The starting design is a 69-residue helical minibinder that sits with its second and third helices against the strands of bS6, a protein of the bacterial small ribosomal subunit.

Target: MIKQYETVFIATPVLSDIQMKEAVAKYTKLITDNGGEIVYEEDWGLKQLAYPIQHKTSGFYYLIEFKADPQFVGTLETQYHRDERILRYITVSLDKNAVAYAEHRRQTRAAKAAAAAAPQVEEAPKAEAEEADNE

Starting binder: GEEEAVEKYFEALEEQAEAMKKKGASYEEIKEHIIISLIELLAKYGKNFEIEKKIKKKLVELMFRFRQQ

Co-folded model of the target and the binder:
Amino acid sequence: MIKQYETVFIATPVLSDIQMKEAVAKYTKLITDNGGEIVYEEDWGLKQLAYPIQHKTSGFYYLIEFKADPQFVGTLETQYHRDERILRYITVSLDKNAVAYAEHRRQTRAAKAAAAAAPQVEEAPKAEAEEADNE
Amino acid sequence: GEEEAVEKYFEALEEQAEAMKKKGASYEEIKEHIIISLIELLAKYGKNFEIEKKIKKKLVELMFRFRQQ
């Protein structure tokens, strides 16, 4: 079963530009080699950290949104954990309700202009609560 | 305790994100702020599994709340 995920990792600030591109390439390739699909990527560049990680006060942030089998998330996070270039990471699933909520909200803006038909927005919080248990 | 501190942090973050929206910040700028803020909270409290779970849930919630810009 394919699900959509968003992952963000923080790479050590001591990487050169080439080394950072190599790190990004490792993870985009890891995703595609395991049957995943890259939906969106964003390079956030160097950012200051409020909490030093491994005595670093800055890090390179990179965001990847992808579709993959849930089993792959464990593989991805294991590779992050073993990679000395990666200071921290977070991966969250974008469940079906979160995706549907985004579409519904866009449609509701149009419907509000035309009819104000009662949007059923309360379902998104309930569905997120149930899916918060996905690791 | 930690749970109360985390909830207060969520409230402040939501207020910050709304203020950014009112000042015309793009969805991408708001999303960036939310993700950075919650990764920092995760670094501080993330060893508590229940708090880690709440942080991930809040991240998803706020990303969708502000995506419609």
């Amino acid at each position: 079963m394919i699900k959509q995920y968003e992952t963000v990792f923080i790479a050590t600030p001591v990487l050169s530009d080439i080394q950072m591109k190599e790190a990004v390439a490792k993870y985009t390739k890891l995703i595609t080699d395991n049957g995943g699909e890259i939906v969106y990527e964003e390079d956030w560049g160097l950012k200051q950290l409020a909490y030093p990680i491994q005595h670093k006060t800055s890090g390179f942030y990179y965001l990847i949104e992808f579709k993959a089998d849930p089993q792959f998330v464990g593989t991805l996070e294991t590779q992050y954990h073993r990679d000395e270039r990666i200071l921290r990471y977070i991966t969250v699933s974008l469940d079906k309700n979160a995706v549907a909520y985004a579409e519904h909200r866009r449609q509701t803006r149009a419907a509000k202009a035309a009819a104000a038909a009662a949007p059923q927005v309360e379902e998104a919080p309930k569905a997120e609560a149930e899916e918060a248990d996905n690791e | 305790g930690e749970e109360e501190a985390v909830e207060k942090y969520f409230e402040a973050l939501e207020e910050q994100a709304e203020a950014m929206k009112k000042k015309g910040a793009s969805y991408e700028e708001i999303k960036e702020h939310i993700i950075i803020s919650l990764i920092e909270l995760l670094a501080k409290y993330g060893k508590n599994f229940e708090i880690e779970k709440k942080i991930k849930k809040k991240l998803v919630e706020l990303m969708f709340r502000f995506r419609q810009q």

From helix 2, binder I35, I36, I39 and L42 together cover target V8, W44, Y61 and I90, while binder K31 and E32 form salt bridges with target E6 and K47. Helix 3 lies along target V92 and L94. Every structure and binding verdict here comes from computation, not experiment. Each mutant is built on and compared with the incumbent, the best design so far.

## Mutant 1

What happens when E40F+L42A adds a ring to helix 2 and shortens a nearby leucine?

Result: The mutant underperforms in silico, and no reliable binding mode emerges. In the incumbent, E40 hydrogen-bonds to the backbone of target A50, and L42 rests on target I90. Either loss could matter.

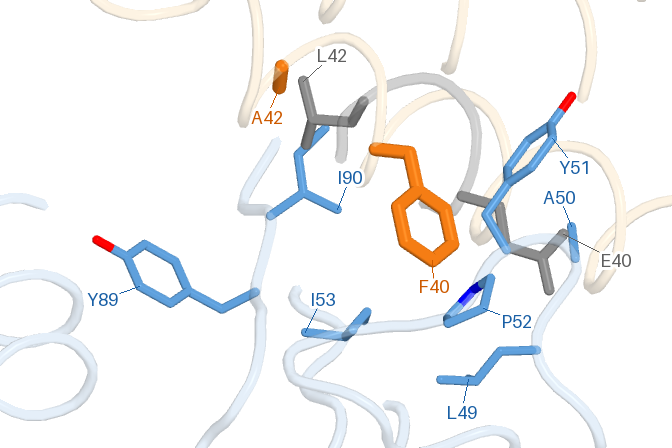
E40F+L42A near target A50, Y51 and I90, with old side chains gray, new ones orange and target residues blue. Only one of the repeated predictions is pictured each time, with dashes for its possible hydrogen bonds; the description keeps to bonds found in a majority of the models.

## Mutant 2

How does helix 3 respond to F64E, an acid in place of an aromatic?

Result: Computed binding goes up, making this the incumbent. F64 lay against target L94 and V99, whereas E64 sits near target D95, a like charge that hardly explains the gain. The benefit may come from the binder's shift: M63 leaves target E6, but Y27 meets target Y101, R67 reaches target A98, and E28 pairs with target R105.

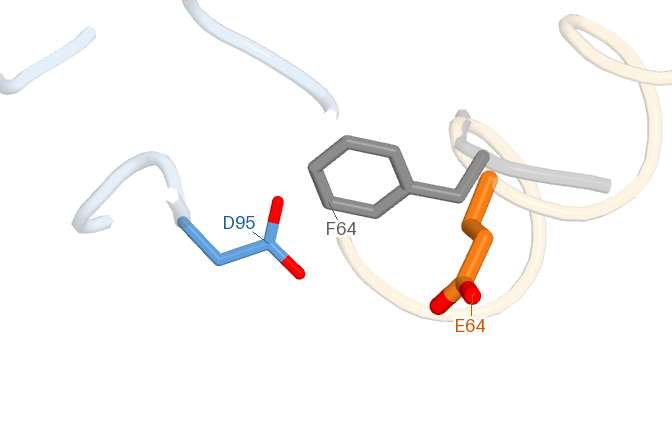
F64E beside target D95, with the old binder overlaid on the new pose.

## Mutant 3

What do a shorter acid and a more flexible hydrophobe, E32D+I39M, do in helix 2?

Result: The pair is predicted to weaken binding. The pose moves, and M39 keeps the isoleucine's partners while adding target Y89 and a backbone hydrogen bond to target R88. D32 still touches target W44 but loses the salt bridge to target K47, which may outweigh those additions.

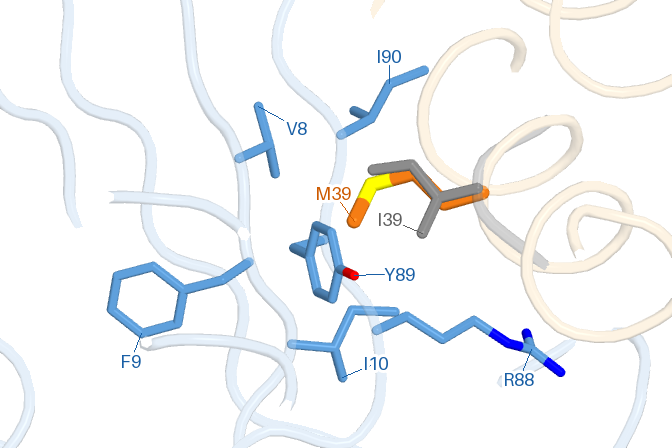
I39M among target V8, I10, R88 and I90, with the old binder overlaid on the new pose.

## Mutant 4

How does helix 2 fare with the added nonpolar surface of I36F+K44L?

Result: It is inferior by the score. F36 retains target K47 and Y61 and adds Q48 and L49, while L44 meets target Y51 as the lysine did. These contacts do not explain the decline.

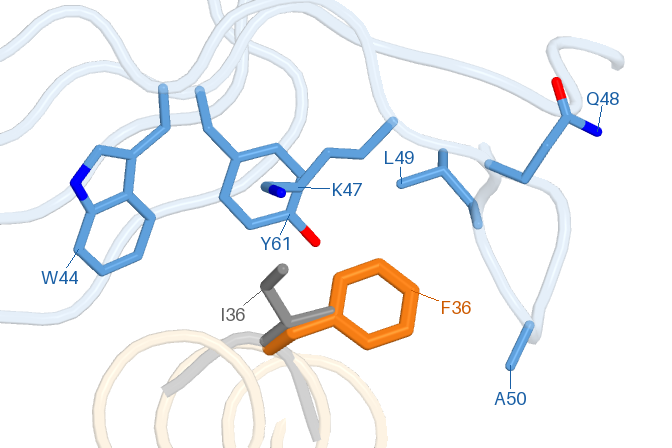
I36F near target K47, Q48, L49 and Y61.

## Mutant 5

What follows from Y27I+L42M, both in helix 2?

Result: Computed binding goes down, and the binder cannot be placed with confidence. Y27 had leaned on target Y101, and L42 on target I90. Losing the aromatic pairing is a plausible cause, though the methionine may contribute.

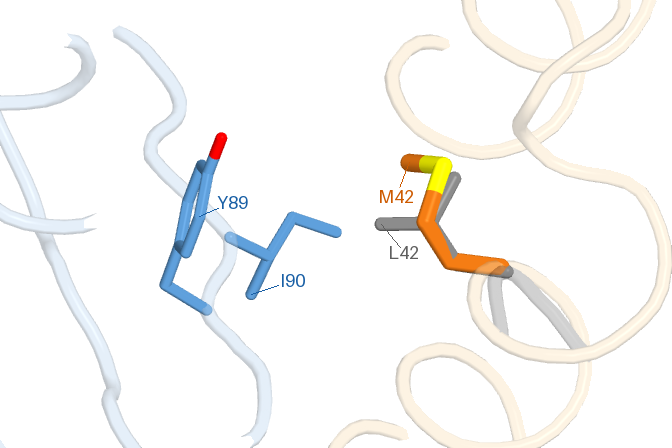
L42M beside target Y89 and I90, with the mutant placed on the earlier pose.

## Mutant 6

Where does V60Q+R67Y, in helix 3, take the design?

Result: It is predicted to diminish binding. Q60 stays on target V92 and hydrogen-bonds to target S93. However, R67 spanned target N97, A98 and Y101, and Y67 reaches only A98. The binder also shifts, taking its K56 off target V92, so the new bond may be too little compensation.

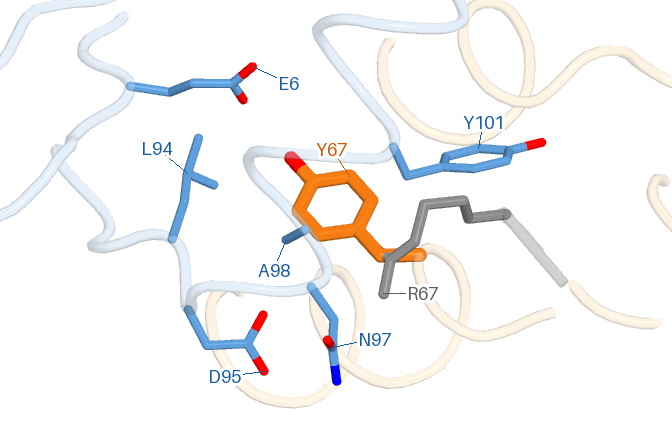
R67Y near target N97, A98 and Y101.

## Mutant 7

Does swapping an acid for an imidazole in helix 2, E40H, matter?

Result: The score is essentially unchanged, and the incumbent stays. E40 lay along the target loop at L49, A50 and Y51, while H40 finds no lasting partner. The glutamate apparently contributes little in this pose.

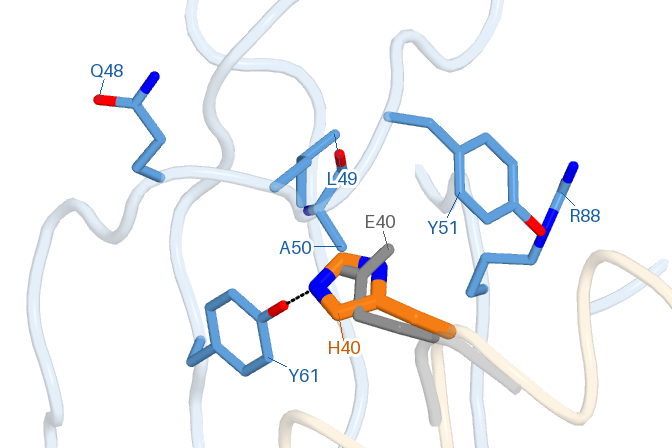
E40H near target L49, A50 and Y51.

## Mutant 8

What about A43W, a large jump in size on helix 2?

Result: Computed binding holds about level, so alanine remains. A43 touched only target R88. W43 adds target I53 and L87, plus a backbone hydrogen bond to R88, yet the broader contact brings no clear benefit.

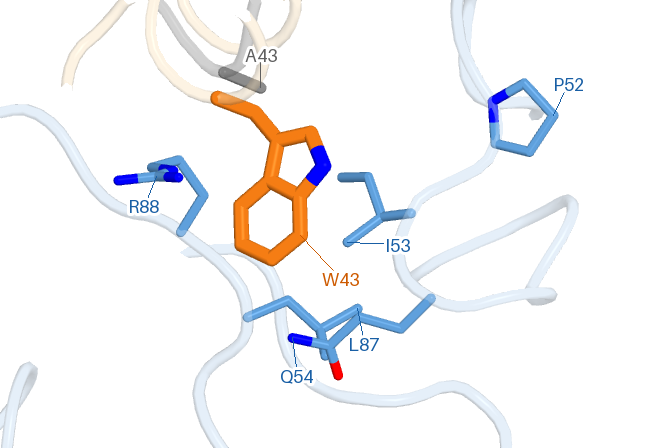
A43W beside target I53, L87 and R88.

## Mutant 9

What if E28L+K56Y removes a charge from each of helices 2 and 3?

Result: The mutant is inferior by the score. L28 touches target R105 without the former salt bridge. Y56 keeps target I90 but gives up target V92 and a salt bridge to target E77. The binder resettles with new contacts elsewhere, which seemingly cannot replace the charge pairs.

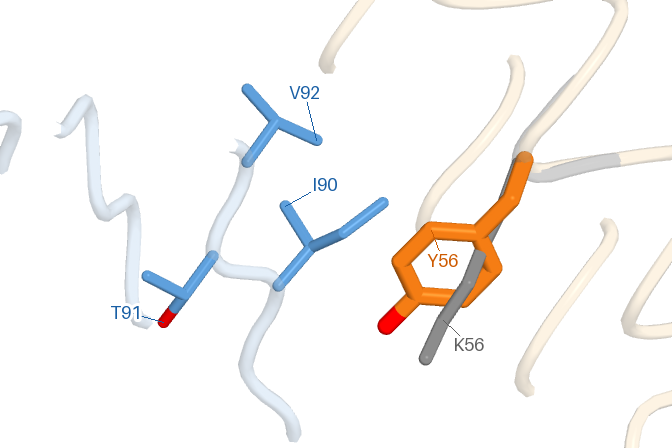
K56Y near target I90, T91 and V92, with the old binder overlaid on the new pose.

## Mutant 10

How does Y27M, a flexible chain replacing a ring in helix 2, perform?

Result: It underperforms in silico and yields no trustworthy complex. This substitution stands alone, suggesting that the tyrosine, which lay against target Y101, helps seat the binder.

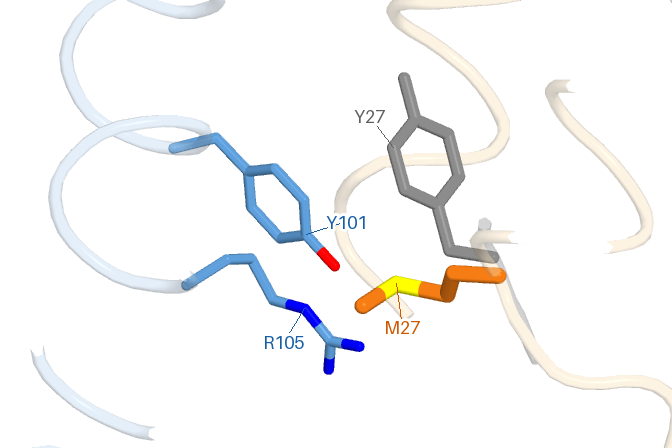
Y27M near target Y101 and R105, with the mutant placed on the earlier pose.

## Mutant 11

What comes of I35T+R67A, smaller side chains in helices 2 and 3?

Result: The mutant is far superior by the score and becomes the incumbent. T35 keeps the isoleucine's partners, target V8 and W44, while A67 retains target Y101 but releases N97 and A98. Binder Y9 and Q16 now reach target Q54 and I53, and binder Y27 moves from target Y101 to R105. Less bulk may allow a better fit, but neither substitution can be credited alone.

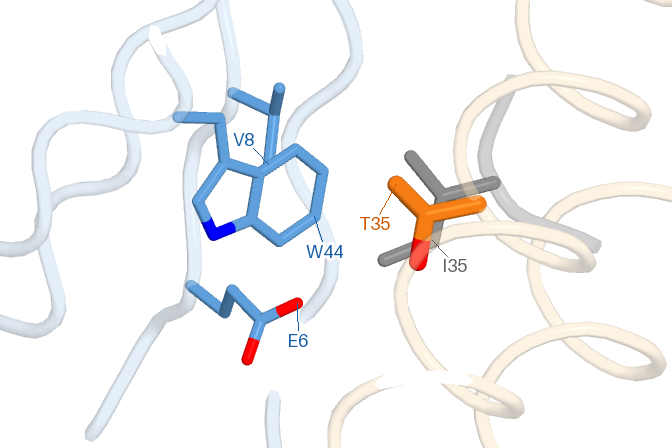
I35T beside target E6, V8 and W44.

## Mutant 12

What does a charge reversal in helix 2, E40K, do?

Result: Computed binding goes down sharply, leaving the binder's placement uncertain. In this incumbent, E40 touches the target's K56 and hydrogen-bonds to target T57, including its backbone. A lysine side chain cannot accept hydrogen bonds and may be repelled by the target's lysine.

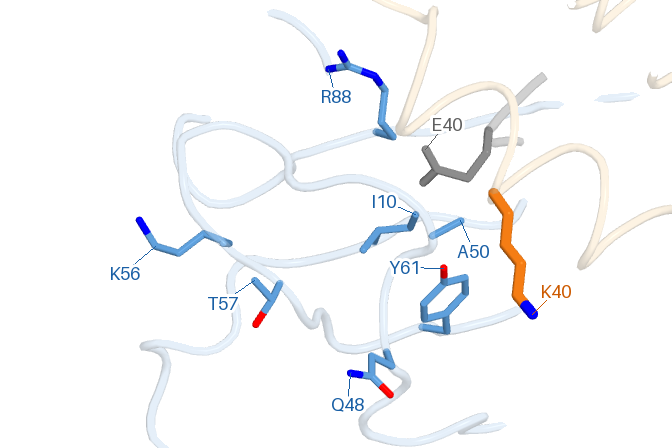
E40K near target K56, T57 and R88.

## Mutant 13

How does E40F, a nonpolar ring at that same position, fare by itself?

Result: It is predicted to strengthen binding and is carried forward. F40 nestles among target I10, L49, A50, Y51 and I53. Covering this hydrophobic patch seems to outweigh losing the glutamate's hydrogen bonds and the contacts of binder Y9, Q16 and H33. Mutant 1 also carried E40F, but with L42A and on a different background, and either difference could explain the contrast.

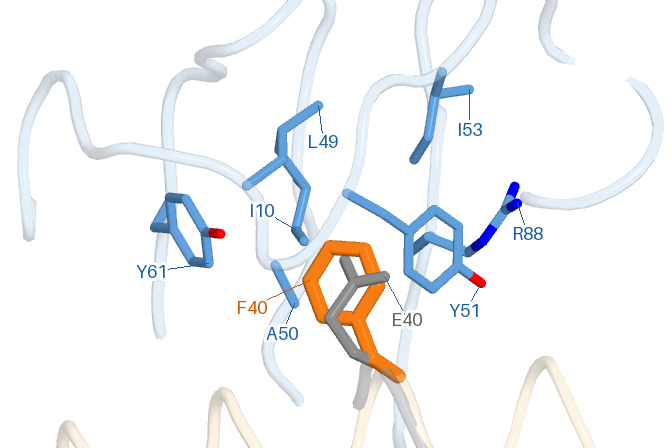
E40F among target I10, L49, A50, Y51 and I53.

## Mutant 14

What happens when I36K puts a positive charge into helix 2?

Result: The mutant underperforms badly in silico, with no dependable pose. I36 rested on target Y61. Lysine probably brings an unpaired charge into the interface, close to target K47.

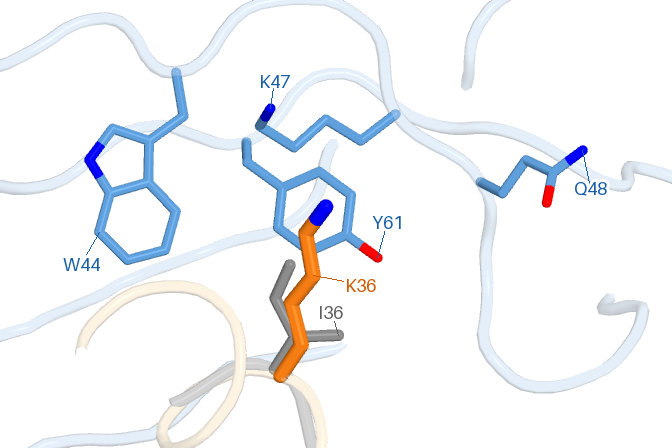
I36K near target W44, K47 and Y61, with the mutant placed on the earlier pose.

## Mutant 15

How does A43L+M63R, adding bulk to helix 2 and charge to helix 3, turn out?

Result: It is predicted to diminish binding greatly. L43 stays on target R88, and R63 forms a salt bridge with target E6, which M63 only grazed. But the binder shifts, and its F40 loses target I10, A50 and Y51. That loss may dominate, despite new contacts for binder Y27 and I36.

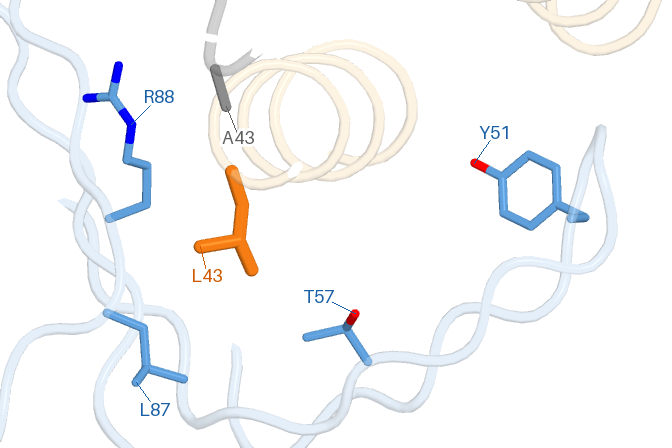
A43L near target Y51, L87 and R88.

## Mutant 16

What is the effect of Y27Q, an amide replacing a phenol in helix 2?

Result: Computed binding falls steeply, and no convincing complex appears. Y27 lay against target R105, and glutamine presumably lacks the broad, flat face that suits an arginine neighbour.

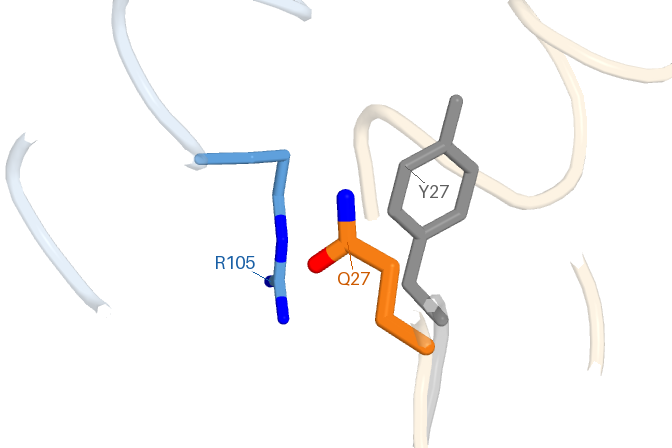
Y27Q beside target R105, with the mutant placed on the earlier pose.

## What bS6 wants from a binder

The best design carries I35T+E40F+F64E+R67A. It far outperforms the start in silico, and its interface is confidently predicted.

Final binder: GEEEAVEKYFEALEEQAEAMKKKGASYEEIKEHITISLIFLLAKYGKNFEIEKKIKKKLVELMERFAQQ

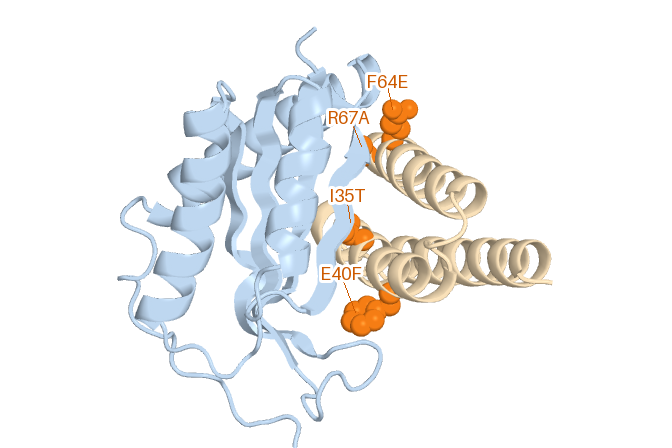
The final complex, with the target pale blue, the binder pale orange and the substituted side chains as orange spheres.

The predictions favor a largely nonpolar centre: binder I36, I39 and L42 across target Y61, V8 and I90, binder L59 and V60 on target V92, and a phenylalanine at binder position 40 against target I10 and the L49–I53 loop. Around it, they favor tyrosine at binder position 27 and salt bridges from binder E28, K31, E32 and K56 to target R105, E6, K47 and E77, respectively. Glutamate is preferred to phenylalanine at binder position 64, where it ends up against target A98 and Y101, and the smaller binder residues T35 and A67 are favored as a pair.

In the binder, the predictions argue against lysine at 36 or 40, replacing Y27, trading salt bridges for extra packing, and combinations that pull F40 off its patch.